The target is a formyl transferase domain protein from Leptospira.

Target sequence: MSKPKIIILTSRKWNEWIANDSEIRNISEPKLIASIEEFKLEALVEFEPEFIFVPHWSFVIPGAIFSKFRTVIFHMTDLPYGRGGSPLQNLIQRGQAKTKISAIECGEGLDTGAVYCKQDLDLYGSAEEIFLRASKVIRSMIVKILVERMEPIPQRGEVTEFKRRKPDESDLTGKKWENGTELYDFIRMLDAPGYPKAFIDLGEFRIELSEVFIKQEGLKGTFEIRKKIL

Starting nanobody sequence: QVQLQESGGGLVQAGGSLRLSCAASGFTVSYADMGWYRQAPGKEREFVAAILLDGDTYYADSVKGRFTISRDNAKNTVYLQMNSLKPEDTAVYYCAALGLDNWSGDSYWGQGTQVTVSS

All structures and binding outcomes here are computed, not measured.

## Position 101

Does D101L, in the nanobody's CDR3, reduce binding to the target? No, predicted binding holds. The aspartate only grazes target H56 and G85 to P87, while the leucine rests against target Y195. This new contact brings no clear advantage, so the starting nanobody remains the parent sequence.

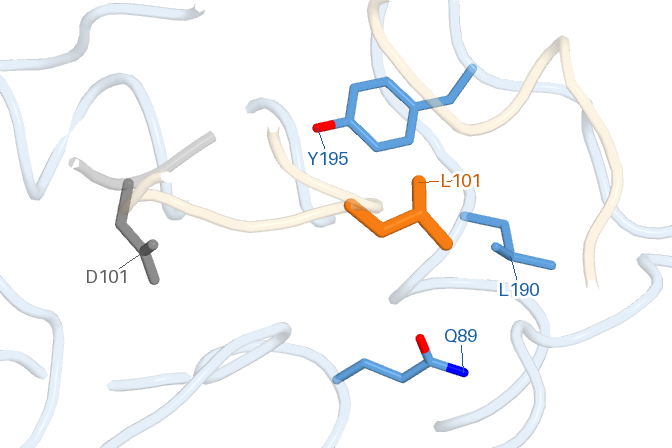
D101L near target Q89, L190 and Y195, with the old binder laid onto the new pose, the old side chain gray, the new one orange and target residues blue. In every panel, a dashed line is a polar contact in that particular model; the text follows the consensus of the predictions, so the two can differ.

## Position 106

What does D106Y, also in CDR3, do to complex formation? It is predicted to favour it. The aspartate lies against target R164, whereas the tyrosine hydrogen-bonds to that arginine through its own backbone. The benefit may therefore come from how the loop sits more than from the ring itself. D106Y joins the parent sequence.

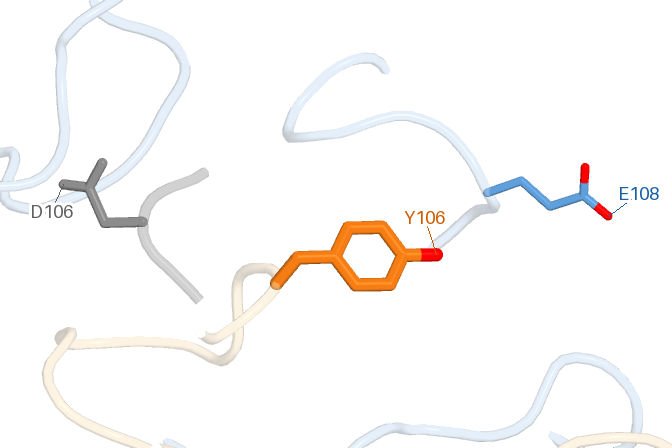
D106Y beside target E108, with the old binder laid onto the new pose.

## Position 52

Would you expect L52E, in CDR2, to destabilise the complex? Yes, it is predicted to be greatly destabilised. The leucine sits against target F59, and with glutamate the binder cannot be placed reliably. An aromatic face probably offers a carboxylate little in return for the water it must shed. Leucine stays.

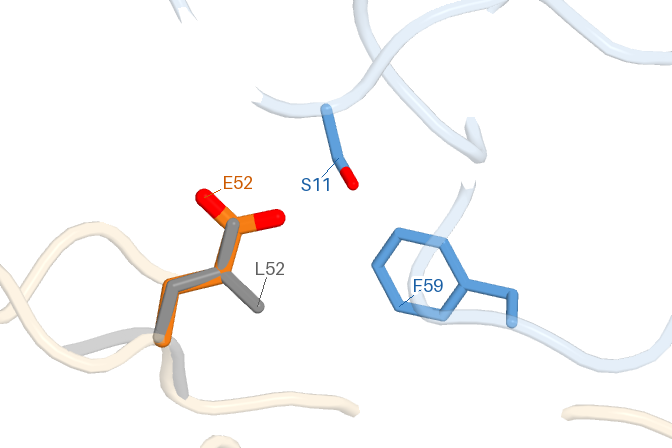
L52E laid onto the earlier pose, near target S11 and F59.

## Position 57

Should T57L, in CDR2, be considered a gain-of-binding change? No, it is predicted to be neutral. The threonine only brushes target E37, and the leucine finds no lasting partner, so its extra hydrophobic surface apparently goes unused. The parent sequence is unchanged.

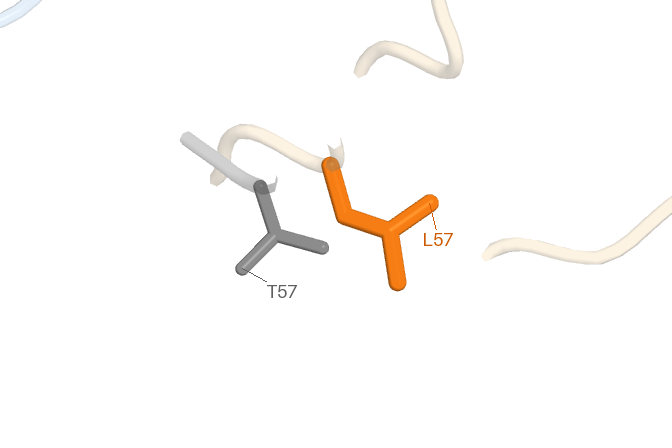
T57L, with no target residue close enough to draw.

## Position 53

Is L53F, in CDR2, likely to strengthen binding? Yes, the prediction is for stronger binding. Where leucine meets target G194, phenylalanine reaches target R12, W14 and P193. A flat ring suits arginine, tryptophan and proline neighbours, which plausibly explains the gain. Next door, binder D54 also picks up a salt bridge with target K13. L53F is carried forward with D106Y.

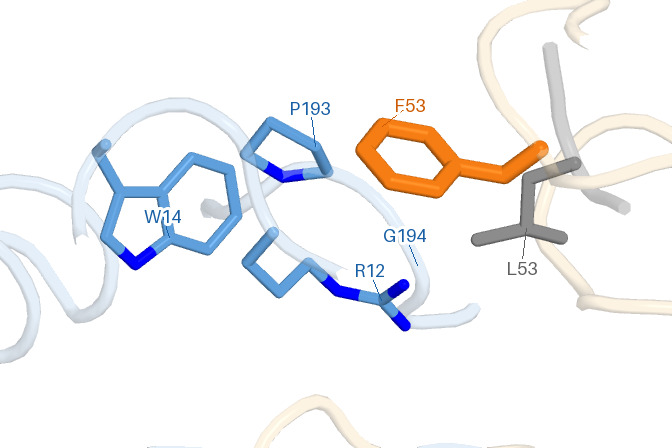
L53F among target R12, W14, P193 and G194.

## Position 59

Does Y59W, in CDR2, reduce binding? Yes, it reduces predicted binding. The tyrosine's backbone hydrogen-bonds to target E37, which the tryptophan scarcely reaches, and binder K64 loses its salt bridge to the same glutamate. The larger ring may push this stretch of the binder out of place. Tyrosine is retained.

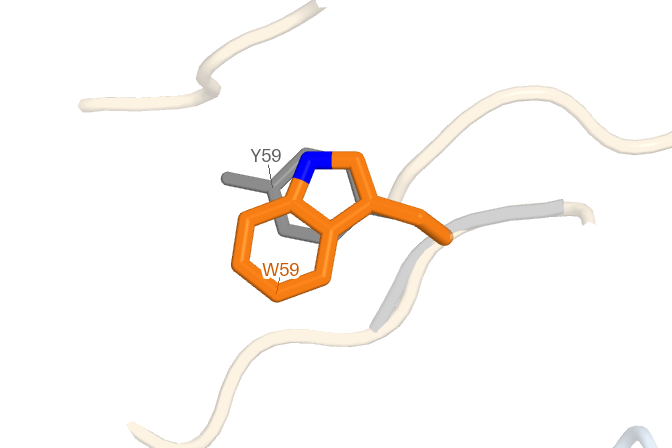
Y59W, with the old binder laid onto the new pose and no target residue near enough to draw.

## Position 102

How does N102L, in CDR3, affect complex formation? It is predicted to disfavour it. Both side chains nestle against target R12, W14, F131 and Y195. Leucine, however, loses the asparagine's hydrogen bonds to target R12 and the backbone of target P193, and a new bond from its own backbone to target Y195 seems not to compensate. The design is set aside.

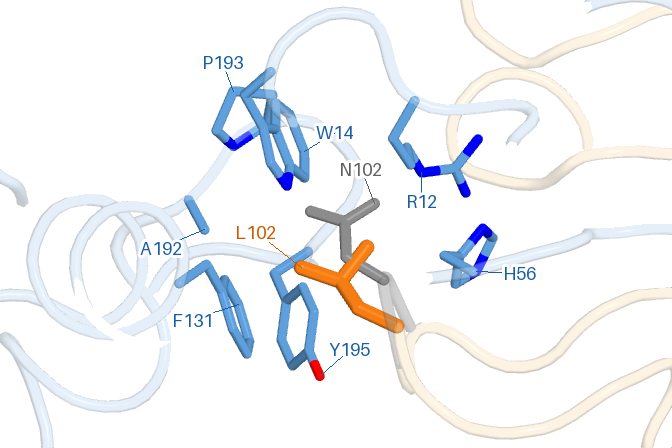
N102L with target residues including R12, W14, F131, P193 and Y195.

## Position 101 again

Would you expect D101N to destabilise the complex? Yes, the modelled complex is much less stable. In the current parent sequence, the aspartate hydrogen-bonds to the backbone of target S86 and touches target Y195. Asparagine merely skims target G84 to S86, the pose shifts, and binder N102 loses hydrogen bonds. Leucine is tolerated here in the starting nanobody, so lost charge alone is an incomplete explanation, and the loop's current arrangement may matter. Aspartate stays.

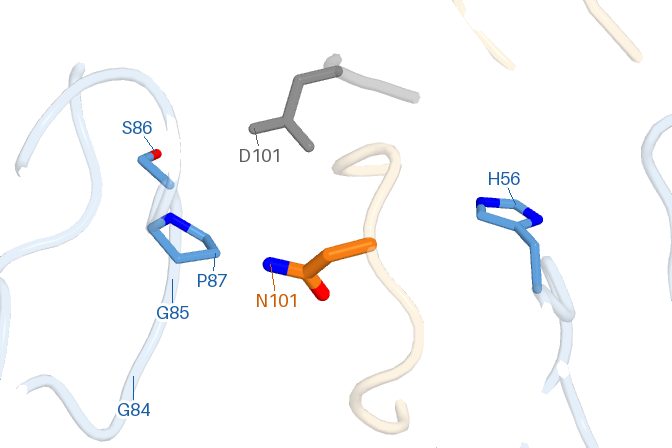
D101N near target H56 and G84 to P87, with the old binder laid onto the new pose.

## Position 31

Should Y31F, in CDR1, count as a gain-of-binding change? No, it brings a large predicted loss. Tyrosine lies along target G194 and Y195 and hydrogen-bonds to target E208, while phenylalanine keeps only the G194 contact. The binder shifts, and its N102 loses hydrogen bonds to target R12 and H56. The two side chains differ only by a hydroxyl, which probably helps anchor the pose. The change is dropped.

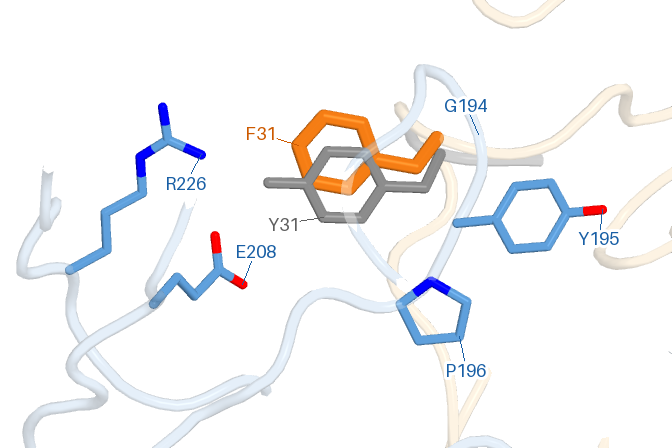
Y31F near target G194, Y195, P196, E208 and R226.

## Position 103

Is W103F, in CDR3, likely to strengthen binding? No, the computed effect is about neutral. Tryptophan contacts target M76, P87, F131, A134 and I138. Phenylalanine keeps M76 and I138 and adds target F74 and H75. This largely hydrophobic patch seems to accept either ring, even though binder N102 loses some contacts. The parent sequence keeps tryptophan.

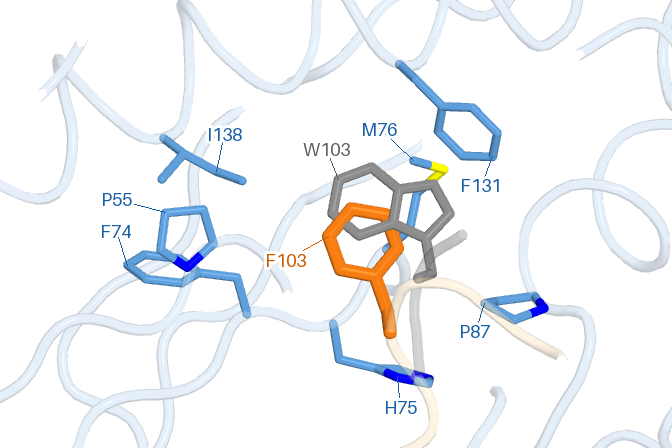
W103F with target residues including F74, H75, M76, P87, F131 and I138.

## Position 100

Does L100K, in CDR3, reduce binding? Yes, predicted binding falls sharply. The leucine makes only glancing contact with target G194 and P196, yet the lysine design has no dependable pose. Such light contacts do not explain so large a loss, although a charge here might be poorly accommodated or disturb the loop. Leucine remains.

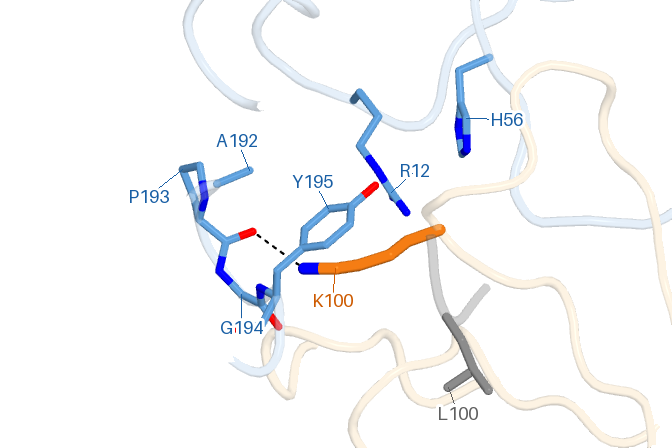
L100K near target R12, H56 and A192 to Y195.

## Position 104

What would you predict for complex formation with S104Q, in CDR3? It is expected to be essentially unaffected. Serine lightly touches target H56, and the longer glutamine also reaches target I73 and F74, but just as lightly. Neither appears to contribute much in this pose, and serine is kept.

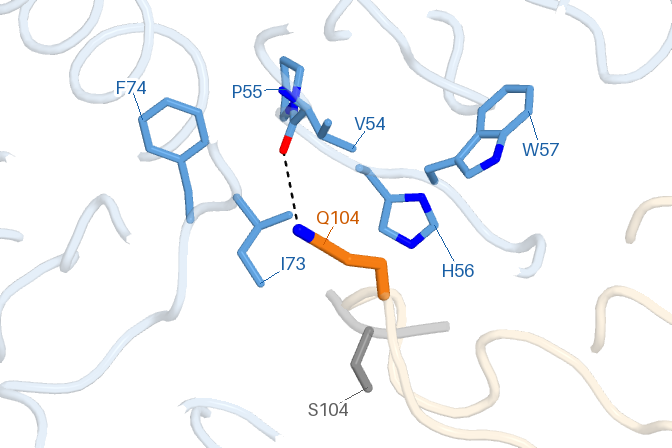
S104Q near target V54 to W57, I73 and F74.

## Position 98

Would you expect L98Y, in CDR3, to destabilise the complex? Yes, it is predicted to be less stable. Leucine leans on target F59, and tyrosine spreads across target S58, F59 and V60. Meanwhile binder N102 loses its contacts with target W14, P193 and Y195, suggesting that extra bulk at the loop's base costs contacts farther along. The change is not kept.

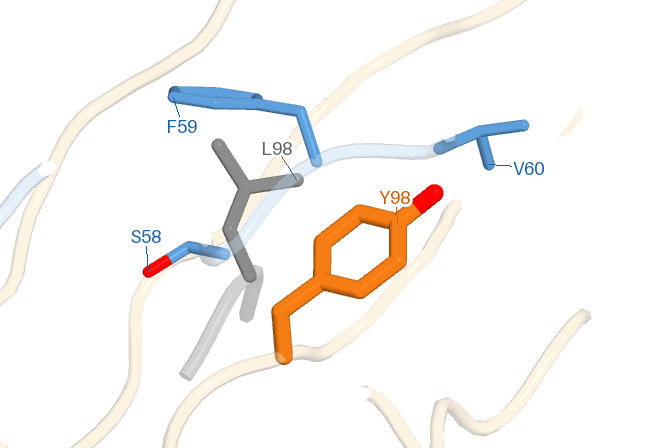
L98Y against target S58, F59 and V60.

## Position 59 again

Should Y59D be considered a gain-of-binding change? No, it loses predicted binding. The backbone hydrogen bond to target E37 survives, but aspartate puts a negative charge near that glutamate. Repulsion may contribute, though uncharged tryptophan also does worse, so tyrosine's particular fit probably matters too. The parent sequence stands.

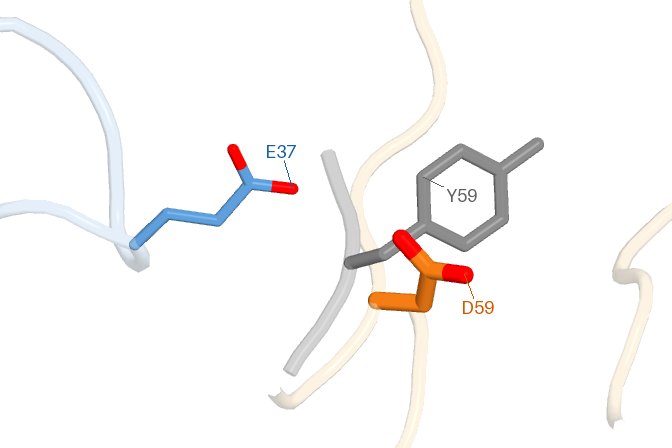
Y59D beside target E37.

## Position 107

Is S107A, in CDR3, likely to strengthen binding? Yes, and the predicted gain is large. Serine hardly meets target R164 and alanine hardly meets target V60, so their own contacts do not explain it. The pose shifts: binder V2 and G26 engage target R164, and binder L98 gains target S58. In exchange, binder F27 leaves target P167, and binder D101 and N102 give up earlier hydrogen bonds. Removing the hydroxyl may let the loop settle differently. S107A is kept.

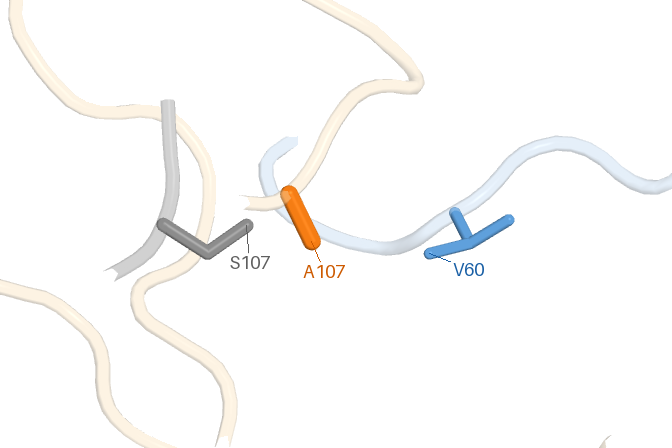
S107A beside target V60.

## What this target wants

The best design is L53F/D106Y/S107A, predicted to bind far better than the start, with a confidently modelled interface.

Its sequence: QVQLQESGGGLVQAGGSLRLSCAASGFTVSYADMGWYRQAPGKEREFVAAILFDGDTYYADSVKGRFTISRDNAKNTVYLQMNSLKPEDTAVYYCAALGLDNWSGYAYWGQGTQVTVSS

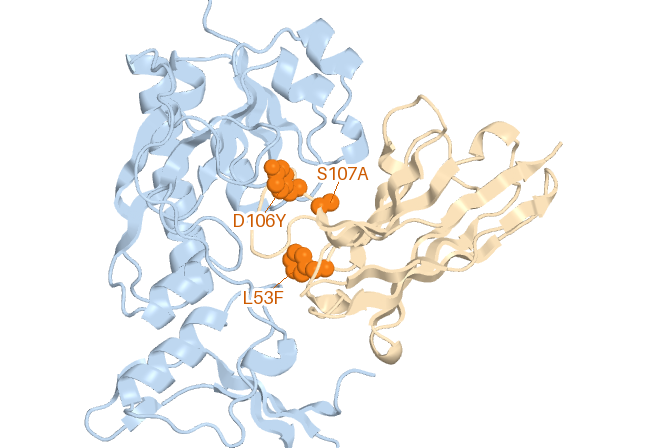
The whole final complex, with the target pale blue, the binder pale orange and the L53F/D106Y/S107A side chains as orange spheres.

The predictions favour hydrophobic cover for target F59, supplied by binder F47, A50, L52 and L98, with binder Y37 and W109 on neighbouring target V60. Along target P193 to P196, they favour phenylalanine at binder position 53 and tyrosine at 31, whose hydroxyl reaches target E208. Complementary charges complete this surface: binder D33, D61, K64 and D101 pair with target R12, K40, E37 and R164, respectively, although only D101 is varied here.

In CDR3, the predictions favour a small alanine at 107 and a tyrosine at 106, which in the final pose joins binder W103 against target L110. They also prefer leucine at 100 and asparagine at 102, while tolerating a smaller ring at 103 and glutamine at 104, though those comparisons precede the final shift in pose.

They disfavour introducing charge at binder positions 52 or 100, replacing Y59 with tryptophan or aspartate, and enlarging L98 to tyrosine. Even changes that look conservative deserve caution, since Y31F and D101N both shift the pose and carry large predicted losses.